The starting design was an antibody Fv that sat with loops from both its heavy chain (HC) and light chain (LC) against a helix-turn-helix domain protein from Bacillota.

Target sequence: MVLRLKKIREERGLSLVKLCQMTGIDPGNLSRIERGYIFPYSGWRKRLAEAFKMPEEELFQEVQN

Starting design: VH: QVQLVQSGAEVKKPGASVKVSCKGSGYTFTEYDLHWVRQAPGQRLEWIGEIDPYDGDAKYNQKFKGRVTLTVDISASTAYMELSSLRSEDTAVYYCARLSNSRYGTFLLIWGQGTLVTVSS VL: DVVMTQSPLSLPVTPGEPASISCRSSQSLRYSSRVILLNWYLQKPGQSPQLLIYGASNRASGVPDRFSGSGSGTDFTLKISRVEAEDVGVYYCMQMFASPYTFGQGTKVEIK

Folding the sequences together gives this model.
């Protein structure tokens, strides 16, 4: 199980390092978030939604690998 | 060890302002959201607002909009809550608390010791 | 605002007896199949609140296993299987699902 944000990040060709530059969230934590190992607080969810220009509800859907 | 240390007790008159500080140590200050919560004597805990130290973005309980301002000084690892136009019903203990993430949700794990603000004429 | 309603508000217990505290929210606190944004705190006399339970049912680090939590989305329960003297204080449920975040009224647990 991963989050849909992982699939979208990969489809757009965004590295975790680039997403870190866009959001200020460390790449290790981004990897844990997108794999569903941590649920981030509203500030990180907001910054991810802004970075992808998508509602967090779509990004945080759980999907199959 | 992770700590939040708040400024000392304050006595204020109605109409004045108060500014409470909350210094974080033992962690990367910009990685965690900070919340402010108060408790009037004999009353429930009441959420005031939160601030993201990364960019200074703050969200407020609408109940306090216009009277509360949350700020951070990243270089000092310190957050501030300023409450203006004080009334006697603002007499309370004011807490800062650091949010934590987990697999199963978010929660306020680390709390400051509290700052008593007394508003009396 | 999400309204959080606790019962009972006062709970005198004899040491060694079980205790049960109810918390009801005015809307579902379930974010996903895994994430429920309901937490329980204990405020001992003269102290800051301390986290007991997060995500409705997960014990915080260092919290004894006599504490357990459960919930369905709007109805939540905190149980203490055998109350000890150090468990006295006020228990609060808190939702972090929707801003403004809100607490229940508190349940004062005391030794009778």

All structures were computed models, and the binding outcomes were predictions drawn from them, not measurements. Numbering runs sequentially along each chain, and residues without an HC or LC label are the target's.

HC Asp33, HC Leu99 and HC Thr106 surrounded target Tyr41, while HC Asp52 hydrogen-bonded to it and paired with Arg47. HC Tyr54 lay against Thr23, Gly24 and Arg47, and HC Asp57 formed a salt bridge with Lys46. The LC gathered around target Phe39 and reached Glu62. This design was the first baseline, the best so far against which a variant was judged.

For HC T106D, the prediction was that binding went down. The aspartate kept threonine's contact with target Tyr41 and added Phe39 and a salt bridge to Arg45. However, HC Asp52 and HC Asn101 lost their hydrogen bonds to Tyr41, which may have outweighed the gains. The baseline stayed.

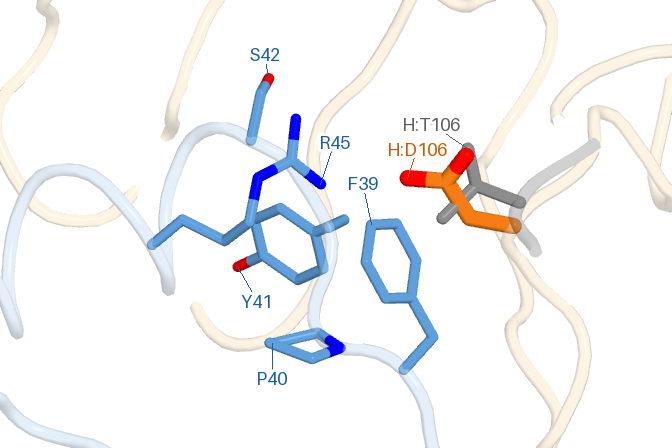
HC T106D near target Phe39, Tyr41 and Arg45, with the old side chain gray, the new one orange and target residues blue. These views use one predicted model apiece and draw its polar contacts as dashes; the text counts only contacts that most of the models share.

Carrying HC Y32H/D33G, the binder improved in predicted binding and became the baseline. Histidine grazed target Tyr41 where tyrosine had made no steady contact, and glycine gave up most of aspartate's packing there. HC Glu50 gained a hydrogen bond to Ser42, and HC Asp55 a salt bridge to Lys46. Removing a side chain may have let the loops resettle, though this variant could not separate the two substitutions.

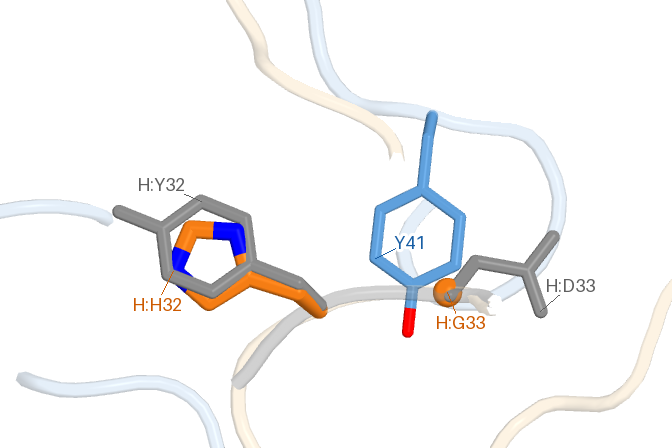
HC Y32H/D33G beside target Tyr41.

The HC E50N variant was predicted to bind far less tightly than the baseline and was dropped. Glutamate had hydrogen-bonded to target Ser42; with asparagine, the binder could not be placed reliably. The shorter, neutral side chain perhaps could not sustain that bond.

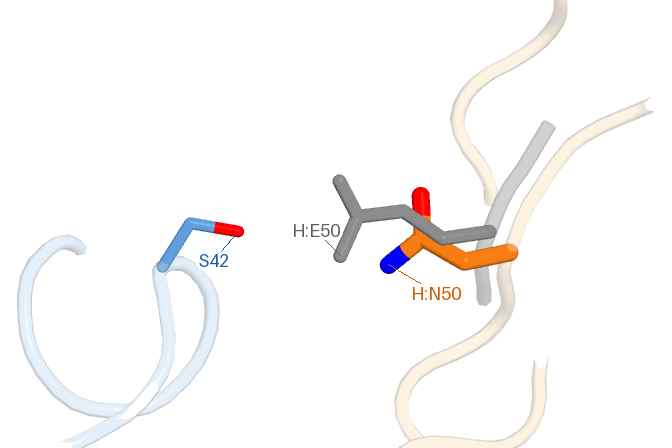
HC E50N beside target Ser42.

When the binder acquired HC T106D on this newer baseline, the modelled complex was more stable, and the substitution was kept. Threonine had touched target Phe39 and Tyr41, whereas aspartate touched only Phe39. HC Asn101 gained a hydrogen bond to the Phe39 backbone, although LC Arg34 lost its salt bridge to Glu62. The same substitution had hurt earlier, so its value evidently depended on HC Y32H/D33G.

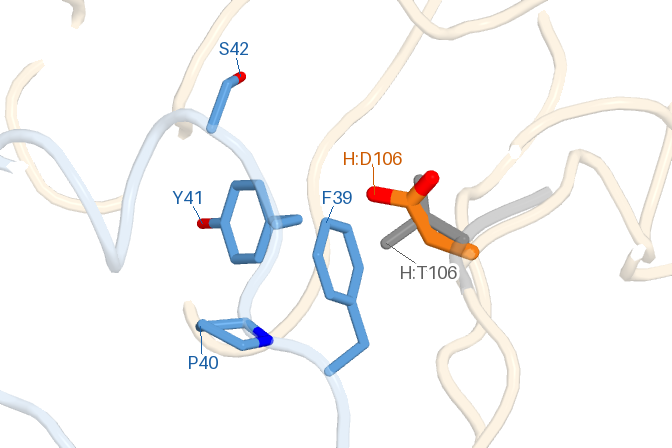
HC T106D near target Phe39, Pro40, Tyr41 and Ser42.

With HC G33D/D106L, the predicted interaction was severely undermined, and neither was kept. Both new side chains pressed against target Tyr41, which glycine had only brushed, and HC Asp52 lost its hydrogen bond and packing there. Crowding around the ring may have displaced a more useful partner.

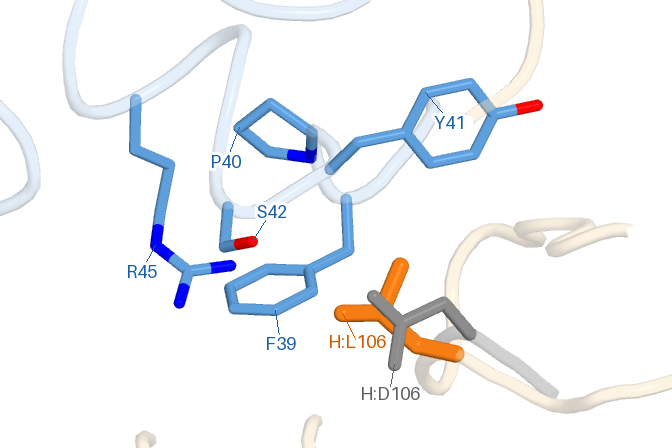
HC D106L near target Phe39, Tyr41 and Arg45.

The call for HC E31I/K59E was a steep fall in predicted binding, so the baseline held. HC Ile31 stayed peripheral, like the glutamate before it, while HC Glu59 paired with target Lys46 from a previously idle position. Meanwhile HC Asp52, HC Tyr54 and HC Asp57 each lost some packing, suggesting that their loop had been disturbed.

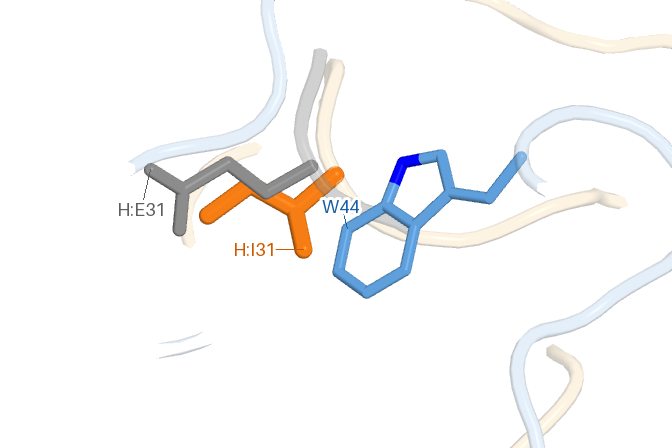
HC E31I beside target Trp44.

Carrying HC Y54H/LC Y31H, the binder was greatly impaired in predicted binding and was set aside. HC Tyr54 had covered target Thr23, Gly24 and Arg47, and LC Tyr31 had rested on Phe39. Smaller, more polar rings might cover these surfaces poorly, but no dependable pose emerged to show this.

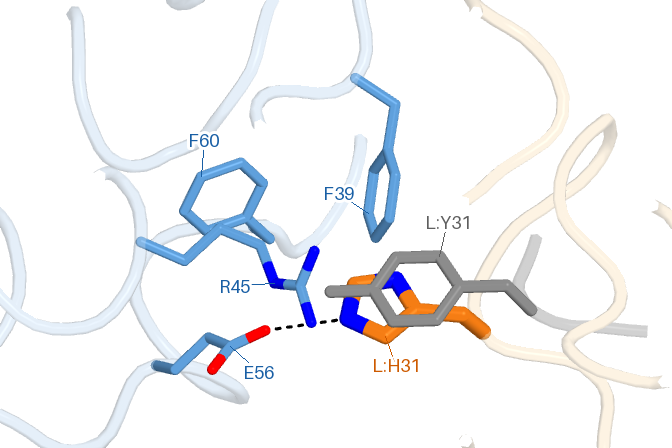
LC Y31H near target Phe39, Arg45, Glu56 and Phe60.

The HC H32Y variant was expected to bind less tightly than the baseline, so histidine stayed. The restored tyrosine packed against target Trp44 instead of skimming Tyr41, while HC Asp52 lost packing with Tyr41 and Gly43. This reversion isolated a benefit of HC His32, possibly that its smaller ring left neighboring residues better seated.

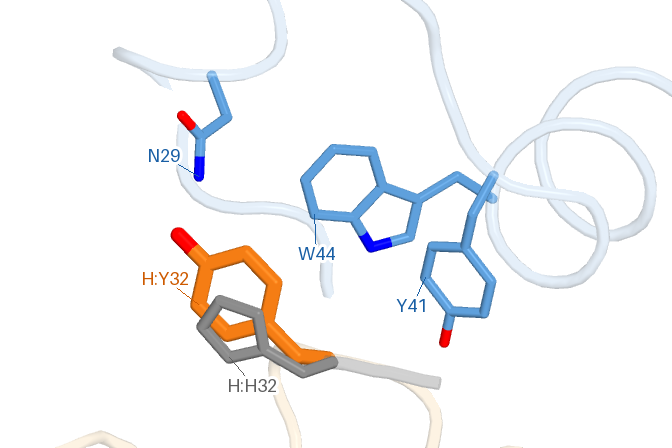
HC H32Y near target Asn29, Tyr41 and Trp44.

Once the binder acquired HC D55N/N101Q, the computed complex was more stable, and this became the baseline. HC Asn55, like the aspartate it replaced, hardly met target Arg47. HC Gln101 retained asparagine's contact with Ile38 and its hydrogen bond to the Phe39 backbone, and also reached Tyr41 and Trp44. Glutamine's extra methylene offered a plausible explanation, but neither substitution was tried alone.

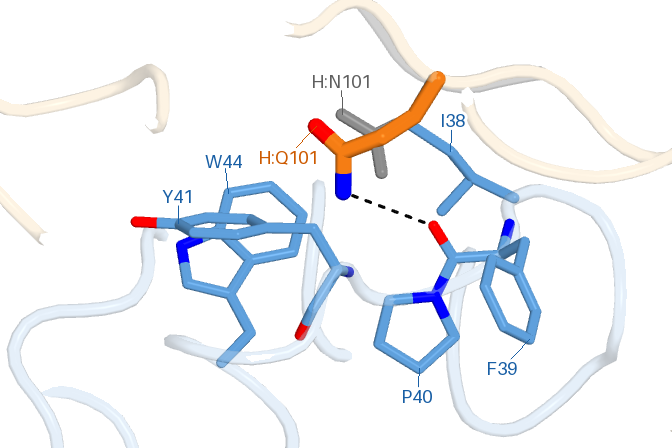
HC N101Q among target Ile38, Phe39, Tyr41 and Trp44.

Owing to HC Y54R, the predicted interaction was badly weakened, and tyrosine was retained. The variant had no trustworthy pose. Arginine presumably sacrificed the ring's fit over target Thr23 and Gly24 while bringing positive charge close to Arg47.

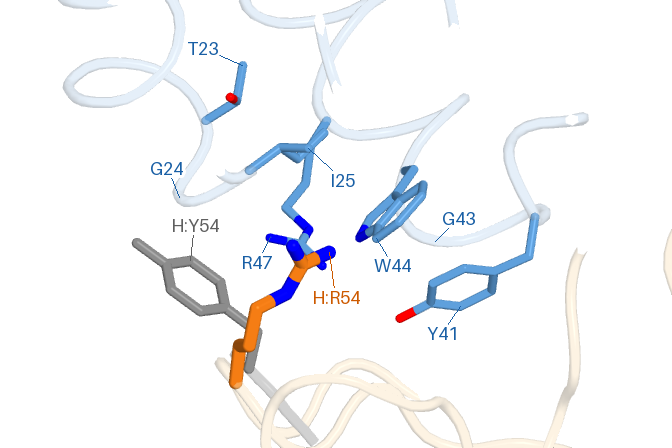
HC Y54R, laid onto the earlier design's pose, near target Thr23, Gly24 and Arg47.

For HC Y54S, predicted binding was sharply down, leaving the baseline unchanged. Serine hydrogen-bonded to target Arg47 but gave up tyrosine's packing. The HC Asp57 salt bridge to Lys46 also disappeared, along with some HC Gln101 packing. A small polar group apparently could not replace a broad aromatic face.

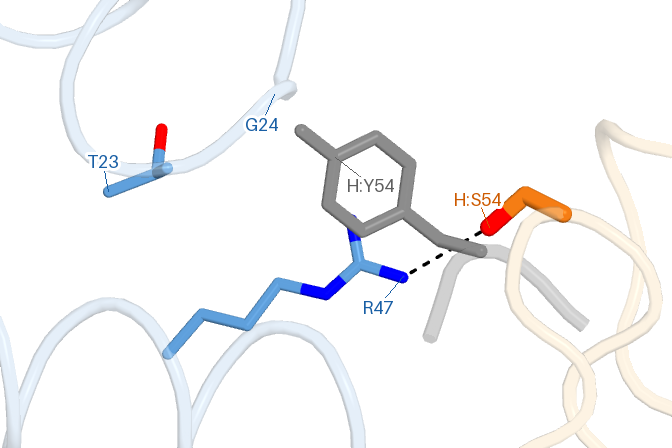
HC Y54S beside target Thr23, Gly24 and Arg47.

Carrying HC D52E/P53A, the binder was much poorer in modelled binding and was discarded. Glutamate preserved the hydrogen bond to target Tyr41 and the salt bridge to Arg47, but traded packing on Gly43 for Tyr41. Alanine lost proline's faint touch on Tyr41, and HC Tyr54 left Thr23. These modest shifts did not fully explain so large a loss; the longer acid or missing proline may have altered the loop's shape.

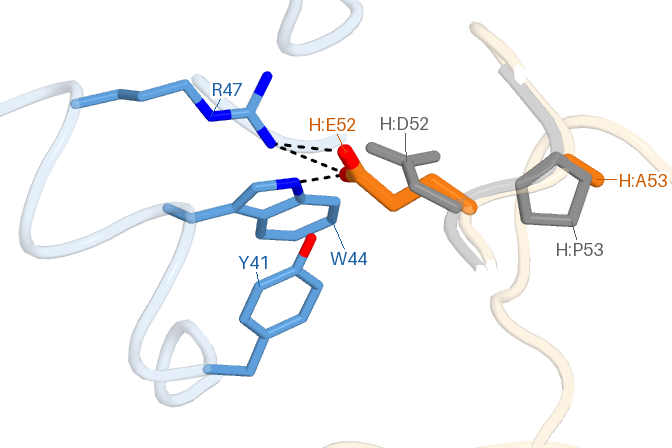
HC D52E/P53A near target Tyr41, Trp44 and Arg47, with the old binder laid onto the new pose.

The HC R103H/LC L37F variant was predicted to hold the target far less tightly and was not kept. Histidine exchanged arginine's packing against target Tyr37 for a hydrogen bond to the Gly36 backbone. Phenylalanine met Phe39 as leucine had, but HC Asp106 lost contact with Phe39, and HC Gln101 with Ile38. Either new ring could have unsettled this shared surface.

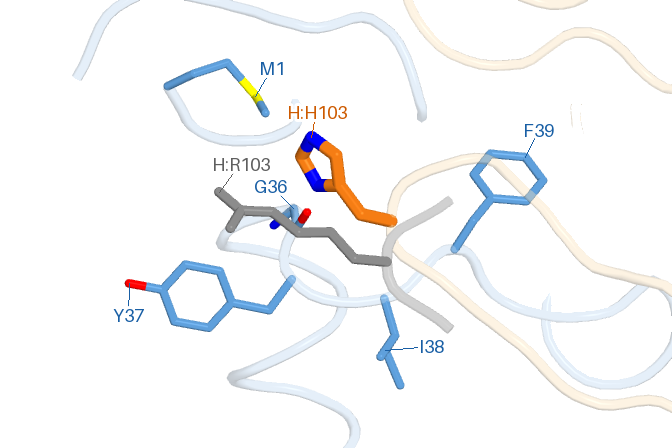
HC R103H near target Gly36, Tyr37, Ile38 and Phe39.

When the binder took on HC G33L/Y54D, the modelled complex was far less stable, and both were rejected. The binder's placement was too uncertain to read new contacts. Leucine may have crowded target Tyr41, while aspartate lacked the ring that had covered Thr23, Gly24 and Arg47.

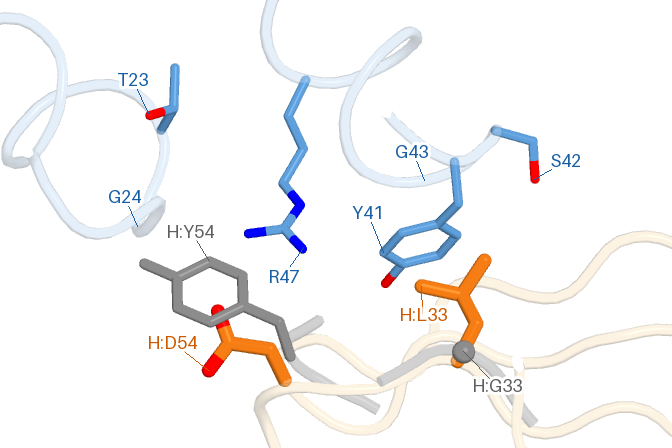
HC G33L/Y54D, laid onto the earlier design's pose, near target Thr23, Gly24, Tyr41 and Arg47.

With HC R103A/LC S32R, the predicted interaction was heavily undermined, and the baseline stood. Alanine still touched target Tyr37, and LC Arg32 kept serine's packing on Glu62 while adding a salt bridge there and contact with Leu3. The contacts did not explain the decline.

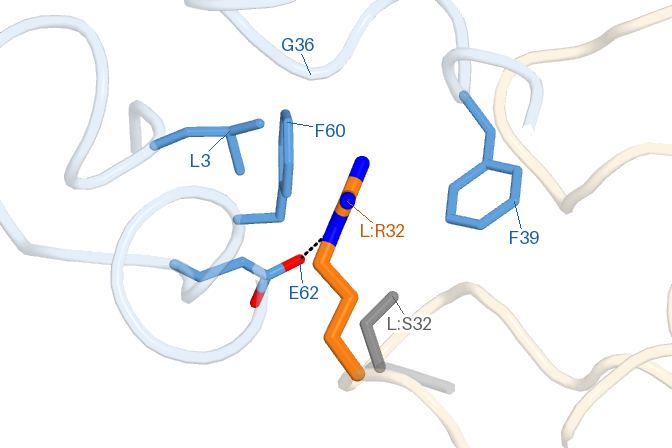
LC S32R near target Leu3, Phe60 and Glu62.

The call for HC E31D/Y54T was a large drop in predicted binding, so neither was kept. HC Asp31 remained at the margin by target Trp44, while threonine left Thr23 and Gly24 and only skimmed Arg47. HC Gln101 also slipped from Ile38 and Tyr41. Losing the tyrosine was the likelier cause, given the other variants at that position.

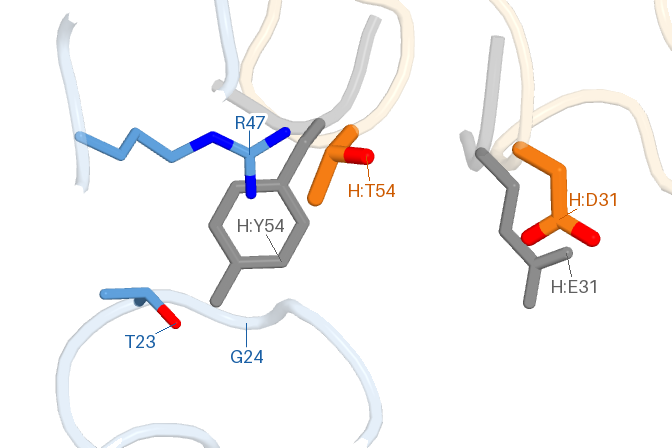
HC E31D/Y54T, with target Thr23, Gly24 and Arg47.

The best design overall carried HC Y32H/D33G/D55N/N101Q/T106D and an unchanged LC. It was predicted to bind far better than the start, with a confidently modelled interface.

Final design: VH: QVQLVQSGAEVKKPGASVKVSCKGSGYTFTEHGLHWVRQAPGQRLEWIGEIDPYNGDAKYNQKFKGRVTLTVDISASTAYMELSSLRSEDTAVYYCARLSQSRYGDFLLIWGQGTLVTVSS VL: DVVMTQSPLSLPVTPGEPASISCRSSQSLRYSSRVILLNWYLQKPGQSPQLLIYGASNRASGVPDRFSGSGSGTDFTLKISRVEAEDVGVYYCMQMFASPYTFGQGTKVEIK

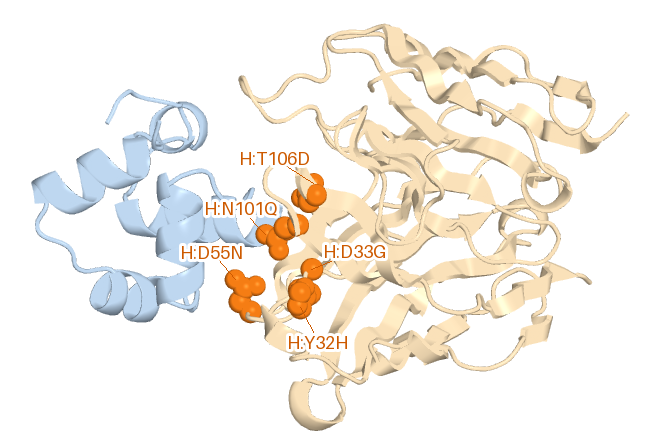
The whole final complex, with the target pale blue, the binder pale orange and side chains that differ from the start as orange spheres.

The predictions favored a binder that enclosed target Phe39 and Tyr41 without crowding them. LC Tyr31, LC Val35 and LC Leu37 supplied aromatic and aliphatic cover for Phe39, while HC Gln101 and HC Ser102 hydrogen-bonded to its backbone. Near Tyr41, the preferred combination was HC His32 with tiny HC Gly33, and HC Asp106 helped only once that pair was present. Acids served the neighboring polar surface: HC Glu50 for Ser42, HC Asp52 for Tyr41 and Arg47, and HC Asp57 for Lys46. The patch formed by Thr23, Gly24 and Arg47 favored the broad ring of HC Tyr54, as every variant lacking it fared far worse. The predictions argued against replacing that tyrosine or HC Glu50 and, less directly, against adding bulk at HC position 33 or trading established contacts for a new salt bridge.